Tuning a minibinder against a ricin B lectin domain from Jaapia argillacea

A surface made of strands and loops, where greasy side chains lie among hydroxyls, amides and backbone groups, poses an awkward chemical problem. A binder has to cover the nonpolar parts without stranding polar groups that would otherwise bond to water. Here the target was a ricin B lectin domain-containing protein from Jaapia argillacea, and the binder was a 65-residue helical miniprotein. All structures and outcomes were computed, with each mutation's effect inferred from a predicted interface and nothing measured.

Target sequence: MSNVTGKLQSGTYRIKNVDSGAFATLPDANTGSAVIASKDTDNDDTKWNITLLSSDKYLVANYVFANYAYVGAAPSSGDRVAARSDQYQWVIKETSTKGQYLIYPNNNDSLFWGLVSGTDKTAVKLDSAANDKDKWNFIRAQA

Starting binder: QNEEERKKLKEQLRKLLEAVKGGGEAALKRAFFFFIIEHFKGKIEISEKVYEKLNSILQEAIKSQ

The binder met the target through its second helix, its third helix and the loop between them. Each step was made on the best design so far and compared with it.

The first step changed Glu48 to Met in the binder's third helix. The glutamate had rested on the target's Leu53 and hydrogen-bonded to Ser55 and Gln89. The modelled interaction got far weaker, and the variant could not be placed with confidence. Methionine is similarly long but lacks the carboxylate, so losing those hydrogen bonds was the likely cost.

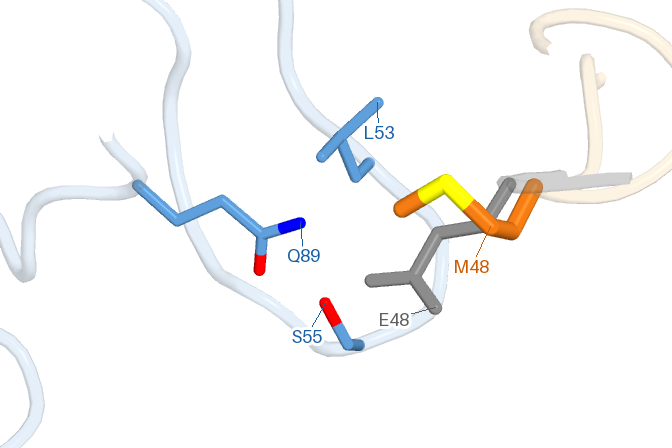
Glu48 to Met, overlaid on the earlier pose, with the old side chain gray, the new one orange and target Leu53, Ser55 and Gln89 blue. Dashes in these pictures mark polar contacts in a single prediction; only those that persist from model to model count as bonds in the text.

Next came Arg30 to Lys in the second helix, where arginine donated a hydrogen bond to the backbone of target Val64. This was predicted to be neutral, and arginine stayed. Lysine only brushed the target's Tyr63, Val64 and Ala66, suggesting that the bond was dispensable.

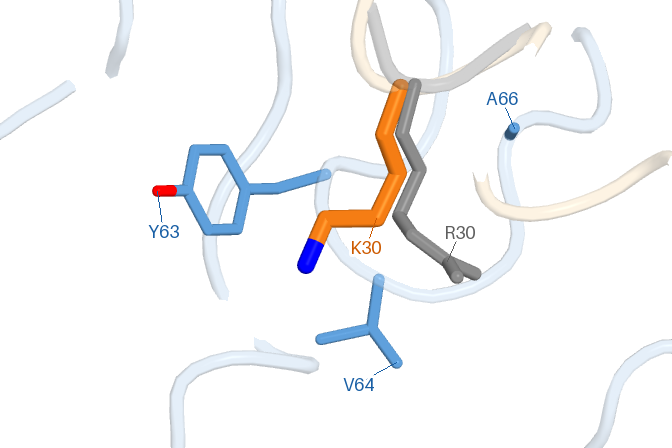
Arg30 to Lys beside target Tyr63, Val64 and Ala66.

The third step paired Phe33 to Leu with Glu48 to Tyr. The phenylalanine, in the second helix, lay against the target's Asn49, Ala61, Ala66 and Tyr68, while Glu48 bonded to Ser55 and Gln89. The variant ranked far lower and had no reliable pose. Leucine lacks a broad, flat face and tyrosine is bulky and uncharged, so either could have been responsible.

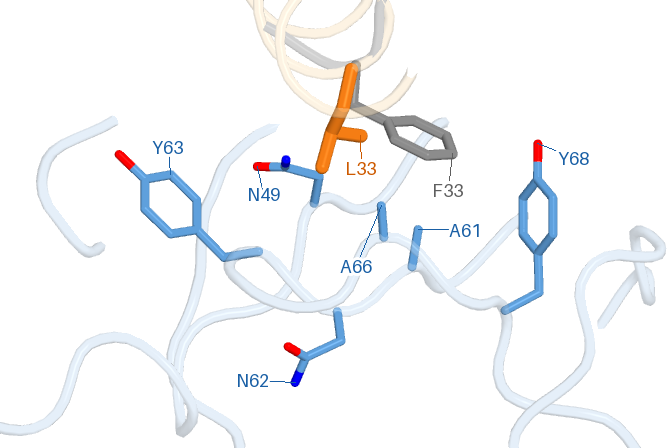
Phe33 to Leu, overlaid on the earlier pose, near target Asn49, Ala61, Ala66 and Tyr68.

Lys29 to Ser, Phe33 to Ile and Asn55 to Ala followed. Lys29 had leaned on target Ala66, Phe33 had covered the patch around Ala61, and Asn55 had grazed Gln87. The combination was predicted to be severely damaging, and its placement was uncertain. Losing the ring was a plausible cause, though shortening Lys29 may have contributed.

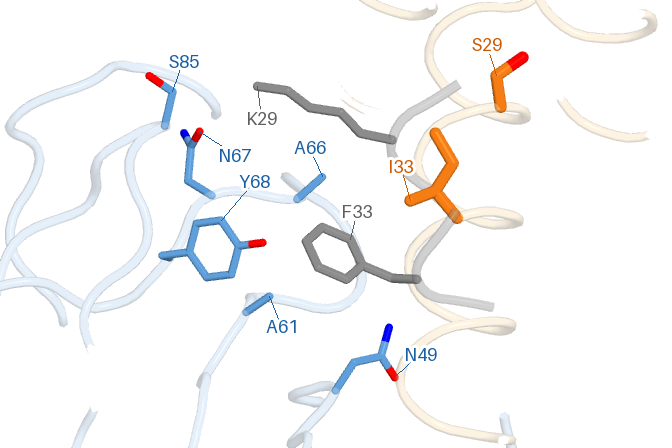
Phe33 to Ile and Lys29 to Ser, overlaid on the earlier pose, near target Asn49, Ala61, Ala66 and Tyr68.

Step five combined Phe34 to Gln, Ile36 to Val and Lys43 to Gly. In the second helix, Phe34 had no consistent partner and Ile36 sat against target Thr51, while Lys43 in the loop skimmed Gln9. The modelled interaction got far stronger, and all three mutations were carried forward. Gln34 hydrogen-bonded to the target's Thr12 and Asn49, while Val36 and Gly43 made only light contact. An amide plausibly suited this polar edge better than an idle ring, and glycine may have eased the loop's turn, but their shares could not be separated.

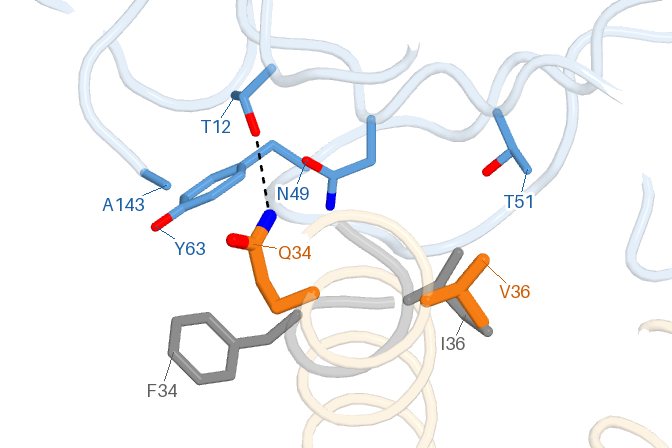
Phe34 to Gln and Ile36 to Val with target Thr12, Asn49, Thr51 and Tyr63.

The next step made Phe40 to Ile, Ile44 to Val and Glu48 to Met. The first two residues had hardly reached target Ser10, and Glu48 still bonded to Ser55 and Gln89. The design ranked far worse. Ile40 now packed against Ser10, Val44 bonded to it through the backbone, and Met48 lay on Leu53 and Ser55 with a backbone bond to Ser54. These additions apparently could not replace the carboxylate's bonds, although Gln34's bond to target Thr12 and Glu45's salt bridge to target Lys7 vanished too.

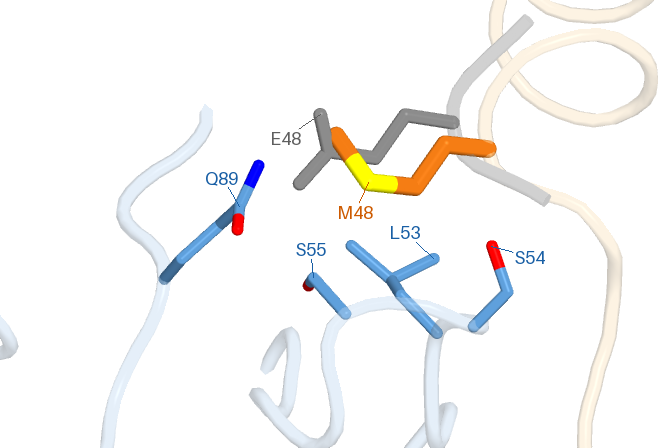
Glu48 to Met among target Leu53, Ser54, Ser55 and Gln89.

Phe33 to Asn was then tried alone, replacing the ring that spanned target Asn49, Ala61, Ala66 and Tyr68. It was predicted to be strongly deleterious. Of those partners, asparagine kept only Asn49. A small polar group probably left the two alanines and the tyrosine poorly covered.

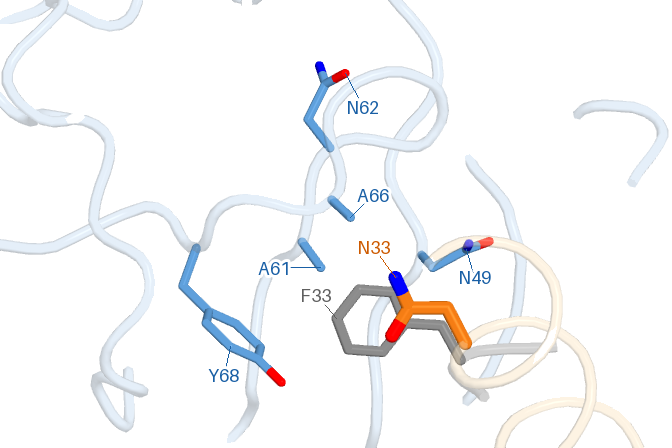
Phe33 to Asn facing target Asn49, Ala61, Ala66 and Tyr68.

Step eight brought Phe40 to Leu and Glu45 to Lys. Phe40 had just touched target Ser10. Glu45, in the loop, had packed along Leu52, Leu53 and Ser54 and formed a salt bridge with Lys7, while sitting near the like-charged Asp56. The ranking hardly moved, and neither mutation was kept. Leu40 settled against Ser10, and Lys45 paired with Asp56 but now lay near Lys7. With opposite target charges on either side, the reversal probably traded one attraction and repulsion for another.

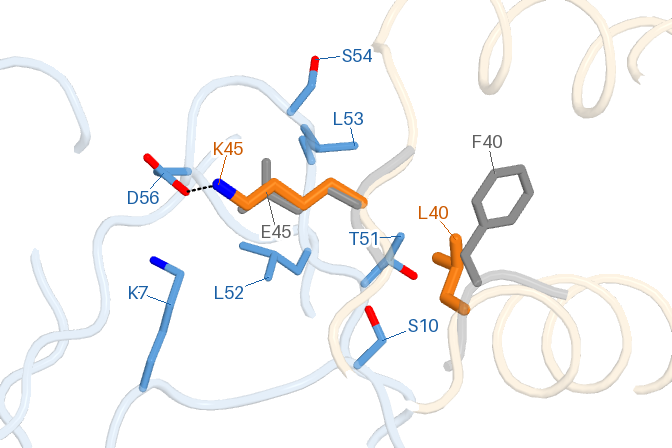
Glu45 to Lys and Phe40 to Leu with target Lys7, Ser10, Leu52, Ser54 and Asp56.

Then came Glu45 to Arg, Ile46 to His and Glu48 to Ser. Glu45 lay between the target's Lys7 and Asp56, and Glu48 reached Ser55 and Gln89. Loop residue Ile46 rested on Leu53 and formed backbone-to-backbone hydrogen bonds with Leu52 and Ser54. The variant ranked far lower, with no dependable binding geometry. Since a positive charge at 45 had been tolerated, the likelier causes were the short serine and the polar histidine beside Leu53.

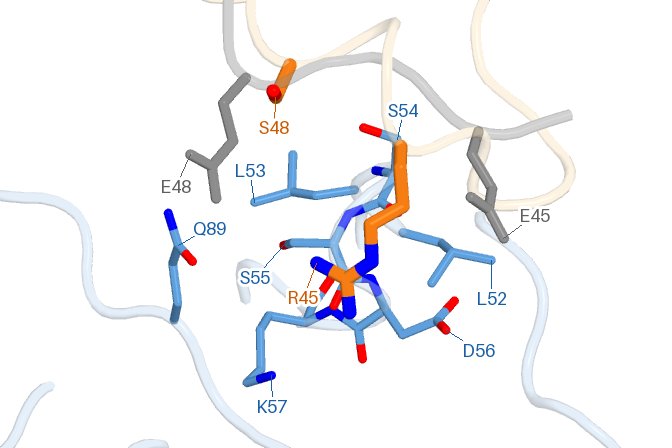
Glu45 to Arg and Glu48 to Ser, overlaid on the earlier pose, near target Leu52, Ser55, Asp56 and Gln89.

Phe33 to Lys and Glu48 to Asp changed the ring over target Ala61 and the acid bonded to Ser55 and Gln89. The modelled interaction became much weaker, and no clear pose emerged. Lysine would put a charge on a largely nonpolar patch, and aspartate might fall short of its partners, but this pair could not show whether aspartate alone would serve.

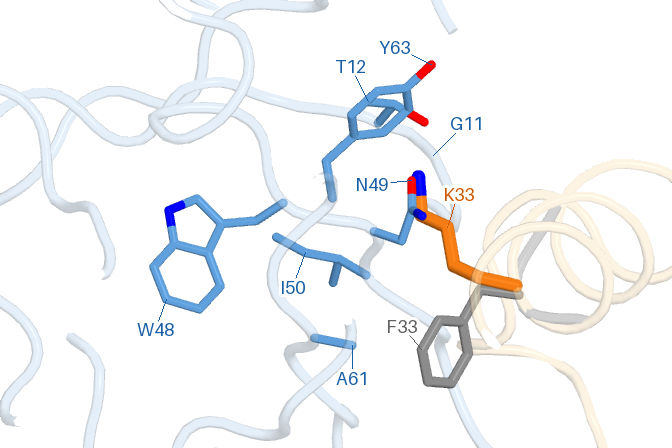
Phe33 to Lys, overlaid on the earlier pose, near target Asn49, Ala61 and Tyr63.

Step eleven introduced Arg30 to Asn, Gly42 to Met and Ile46 to Gln. Arg30 had bonded to target Val64, Gly42 had grazed Gln9, and Ile46 had lain along Leu52 to Ser54. The set was predicted to be highly damaging, leaving the pose unresolved. Arg30's bond had seemed dispensable, so suspicion fell more on a loop that had lost both a flexible glycine and its hydrophobic contact with Leu53.

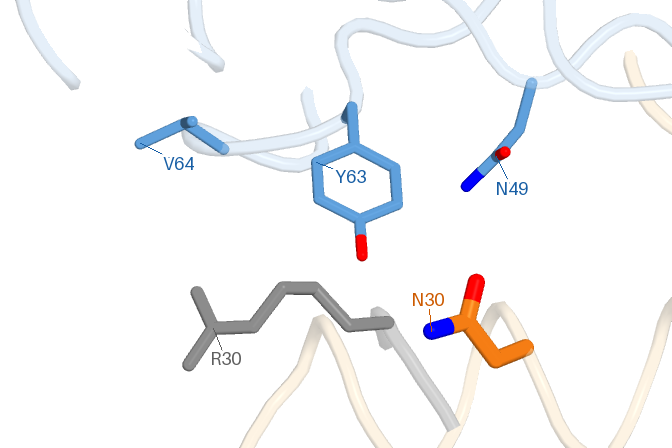
Arg30 to Asn, overlaid on the earlier pose, beside target Asn49, Tyr63 and Val64.

Ile37 to Tyr was next, together with Glu48 to Leu. Ile37, in the second helix, fitted against the target's Gly11 and Asn49, and Glu48 bonded to Ser55 and Gln89. This ranked far worse and gave no trustworthy placement. Leucine cannot make those bonds, and tyrosine may also have been too large so near the target backbone.

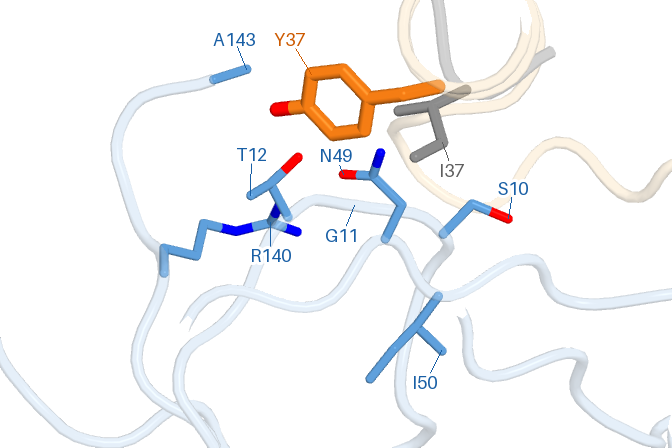
Ile37 to Tyr near target Ser10, Gly11, Thr12 and Asn49.

Another step joined Phe33 to Pro, Gly43 to Lys and Glu45 to Ser. These residues had respectively covered the target's Ala61 patch, skimmed Gln9 and bridged to Lys7. The predicted effect was severely deleterious, with no convincing complex. Proline was the obvious suspect, since it removes the ring and disrupts helical hydrogen bonding.

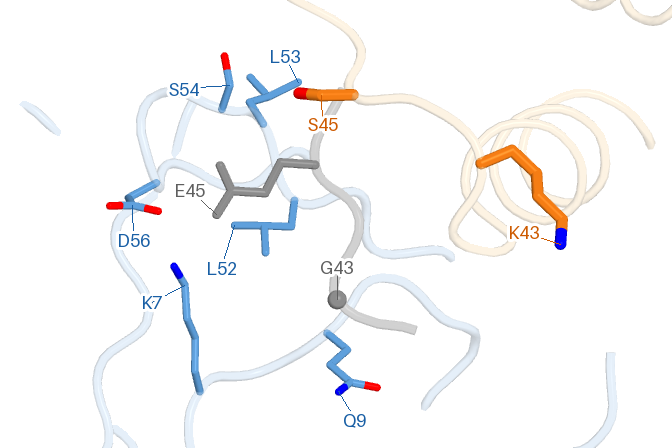
Glu45 to Ser and Gly43 to Lys, overlaid on the earlier pose, near target Lys7, Gln9, Leu52 and Ser54.

Ala26 to Leu altered a second-helix residue that had only brushed target Ala66. The mutation was predicted to be advantageous and was carried forward. Leucine reached the target's Phe65, while binder Lys29 gained hydrogen bonds to Asn67 and the Ala66 backbone, and Arg30 packed against Val64. Covering an aromatic side chain probably helped seat this end of the helix. Gln34 lost its bonds to Thr12 and Asn49, so those seemed not to be essential.

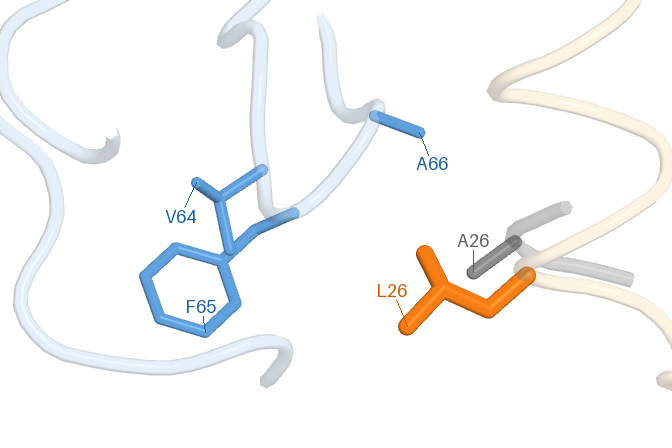
Ala26 to Leu beside target Val64, Phe65 and Ala66.

Phe33 to Thr again replaced the ring lying on target Asn49, Ala61, Ala66 and Tyr68. The modelled interaction got much weaker. Threonine scarcely reached any of them, and binder Lys29 and Glu52 lost their bonds to target Ala66 and Gln87, respectively. Like asparagine, it was probably too small and polar for the patch.

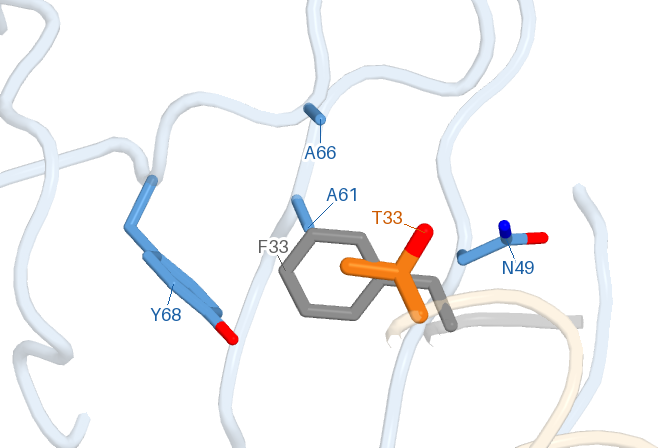
Phe33 to Thr opposite target Asn49, Ala61, Ala66 and Tyr68.

His39 to Ala, Lys41 to Ser and Glu45 to Gly came together. His39 had no lasting contact, Lys41 grazed target Ser10, and Glu45 bridged to Lys7 while packing on Leu52 and Ser54. The changes were predicted to be tolerated, with no clear gain, and were not kept. Ala39 stayed clear, Ser41 brushed Gln9, and Gly45 made only glancing contact. Gln34 regained its bonds as Lys29 lost its own. The salt bridge apparently mattered little.

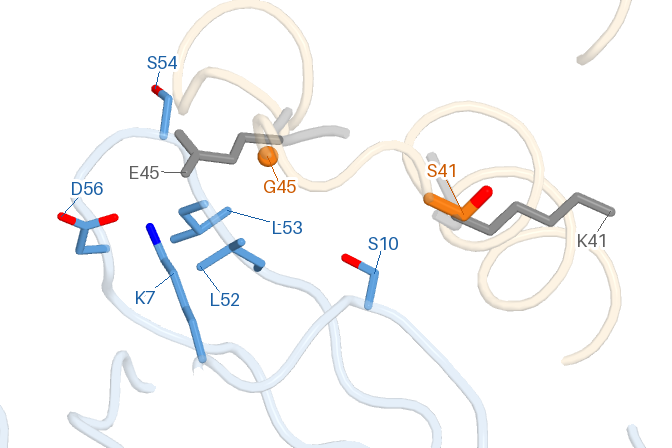
Glu45 to Gly and Lys41 to Ser with target Lys7, Ser10, Leu52 and Ser54.

Step seventeen combined Ile37 to Val with Glu45 to Pro. Ile37 had packed on target Ser10, Gly11 and Asn49, and Glu45 on Leu52 and Ser54, between Lys7 and Asp56. The design ranked higher, and both mutations were kept. Val37 retained Gly11 and Asn49, Pro45 retained Leu52 and Ser54, and binder Val36 closed onto target Thr51. The smaller valine may have let the helix settle, and proline may have stiffened the loop, but neither was tested alone.

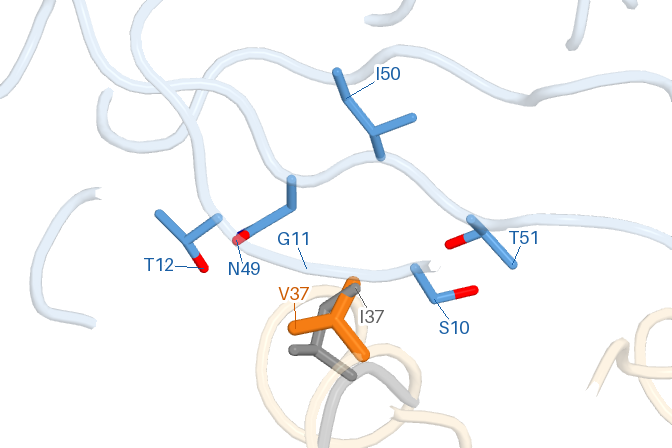
Ile37 to Val against target Ser10, Gly11, Asn49 and Thr51.

That design was the best overall, ranking far better than the start, with a confidently predicted interface. It carried Ala26 to Leu, Phe34 to Gln, Ile36 to Val, Ile37 to Val, Lys43 to Gly and Glu45 to Pro.

Final binder: QNEEERKKLKEQLRKLLEAVKGGGELALKRAFFQFVVEHFKGGIPISEKVYEKLNSILQEAIKSQ

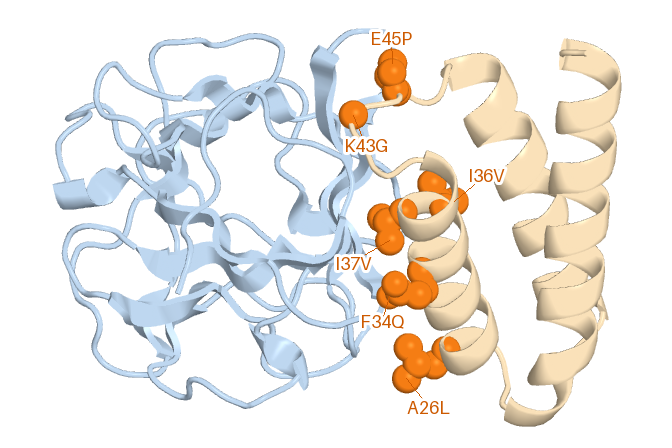
The final complex, with the target pale blue, the binder pale orange and the side chains that differ from the start as orange spheres.

The predictions favored a binder with Phe33 over the target's Asn49, Ala61, Ala66 and Tyr68, and Glu48 reaching Ser55 and Gln89. Every variant that replaced either ranked far lower, though other aromatics at 33 went untested. They also favored a hydrophobe at 26 for target Phe65 and, with less direct evidence, Ile46 on Leu53 with its backbone paired to Leu52 and Ser54. Binder Tyr51, never mutated, packed on target Thr51, Leu59 and Gln87 and hydrogen-bonded to Tyr68.

Gln34, which ended up against target Tyr63, valines at 36 and 37, Gly43 and Pro45 were favored only in combinations, and position 45 seemed to need no charge. The things to avoid were small or polar residues at 33, greasy replacements for Glu48 and, more tentatively, bulk at 37 or polar side chains at 46.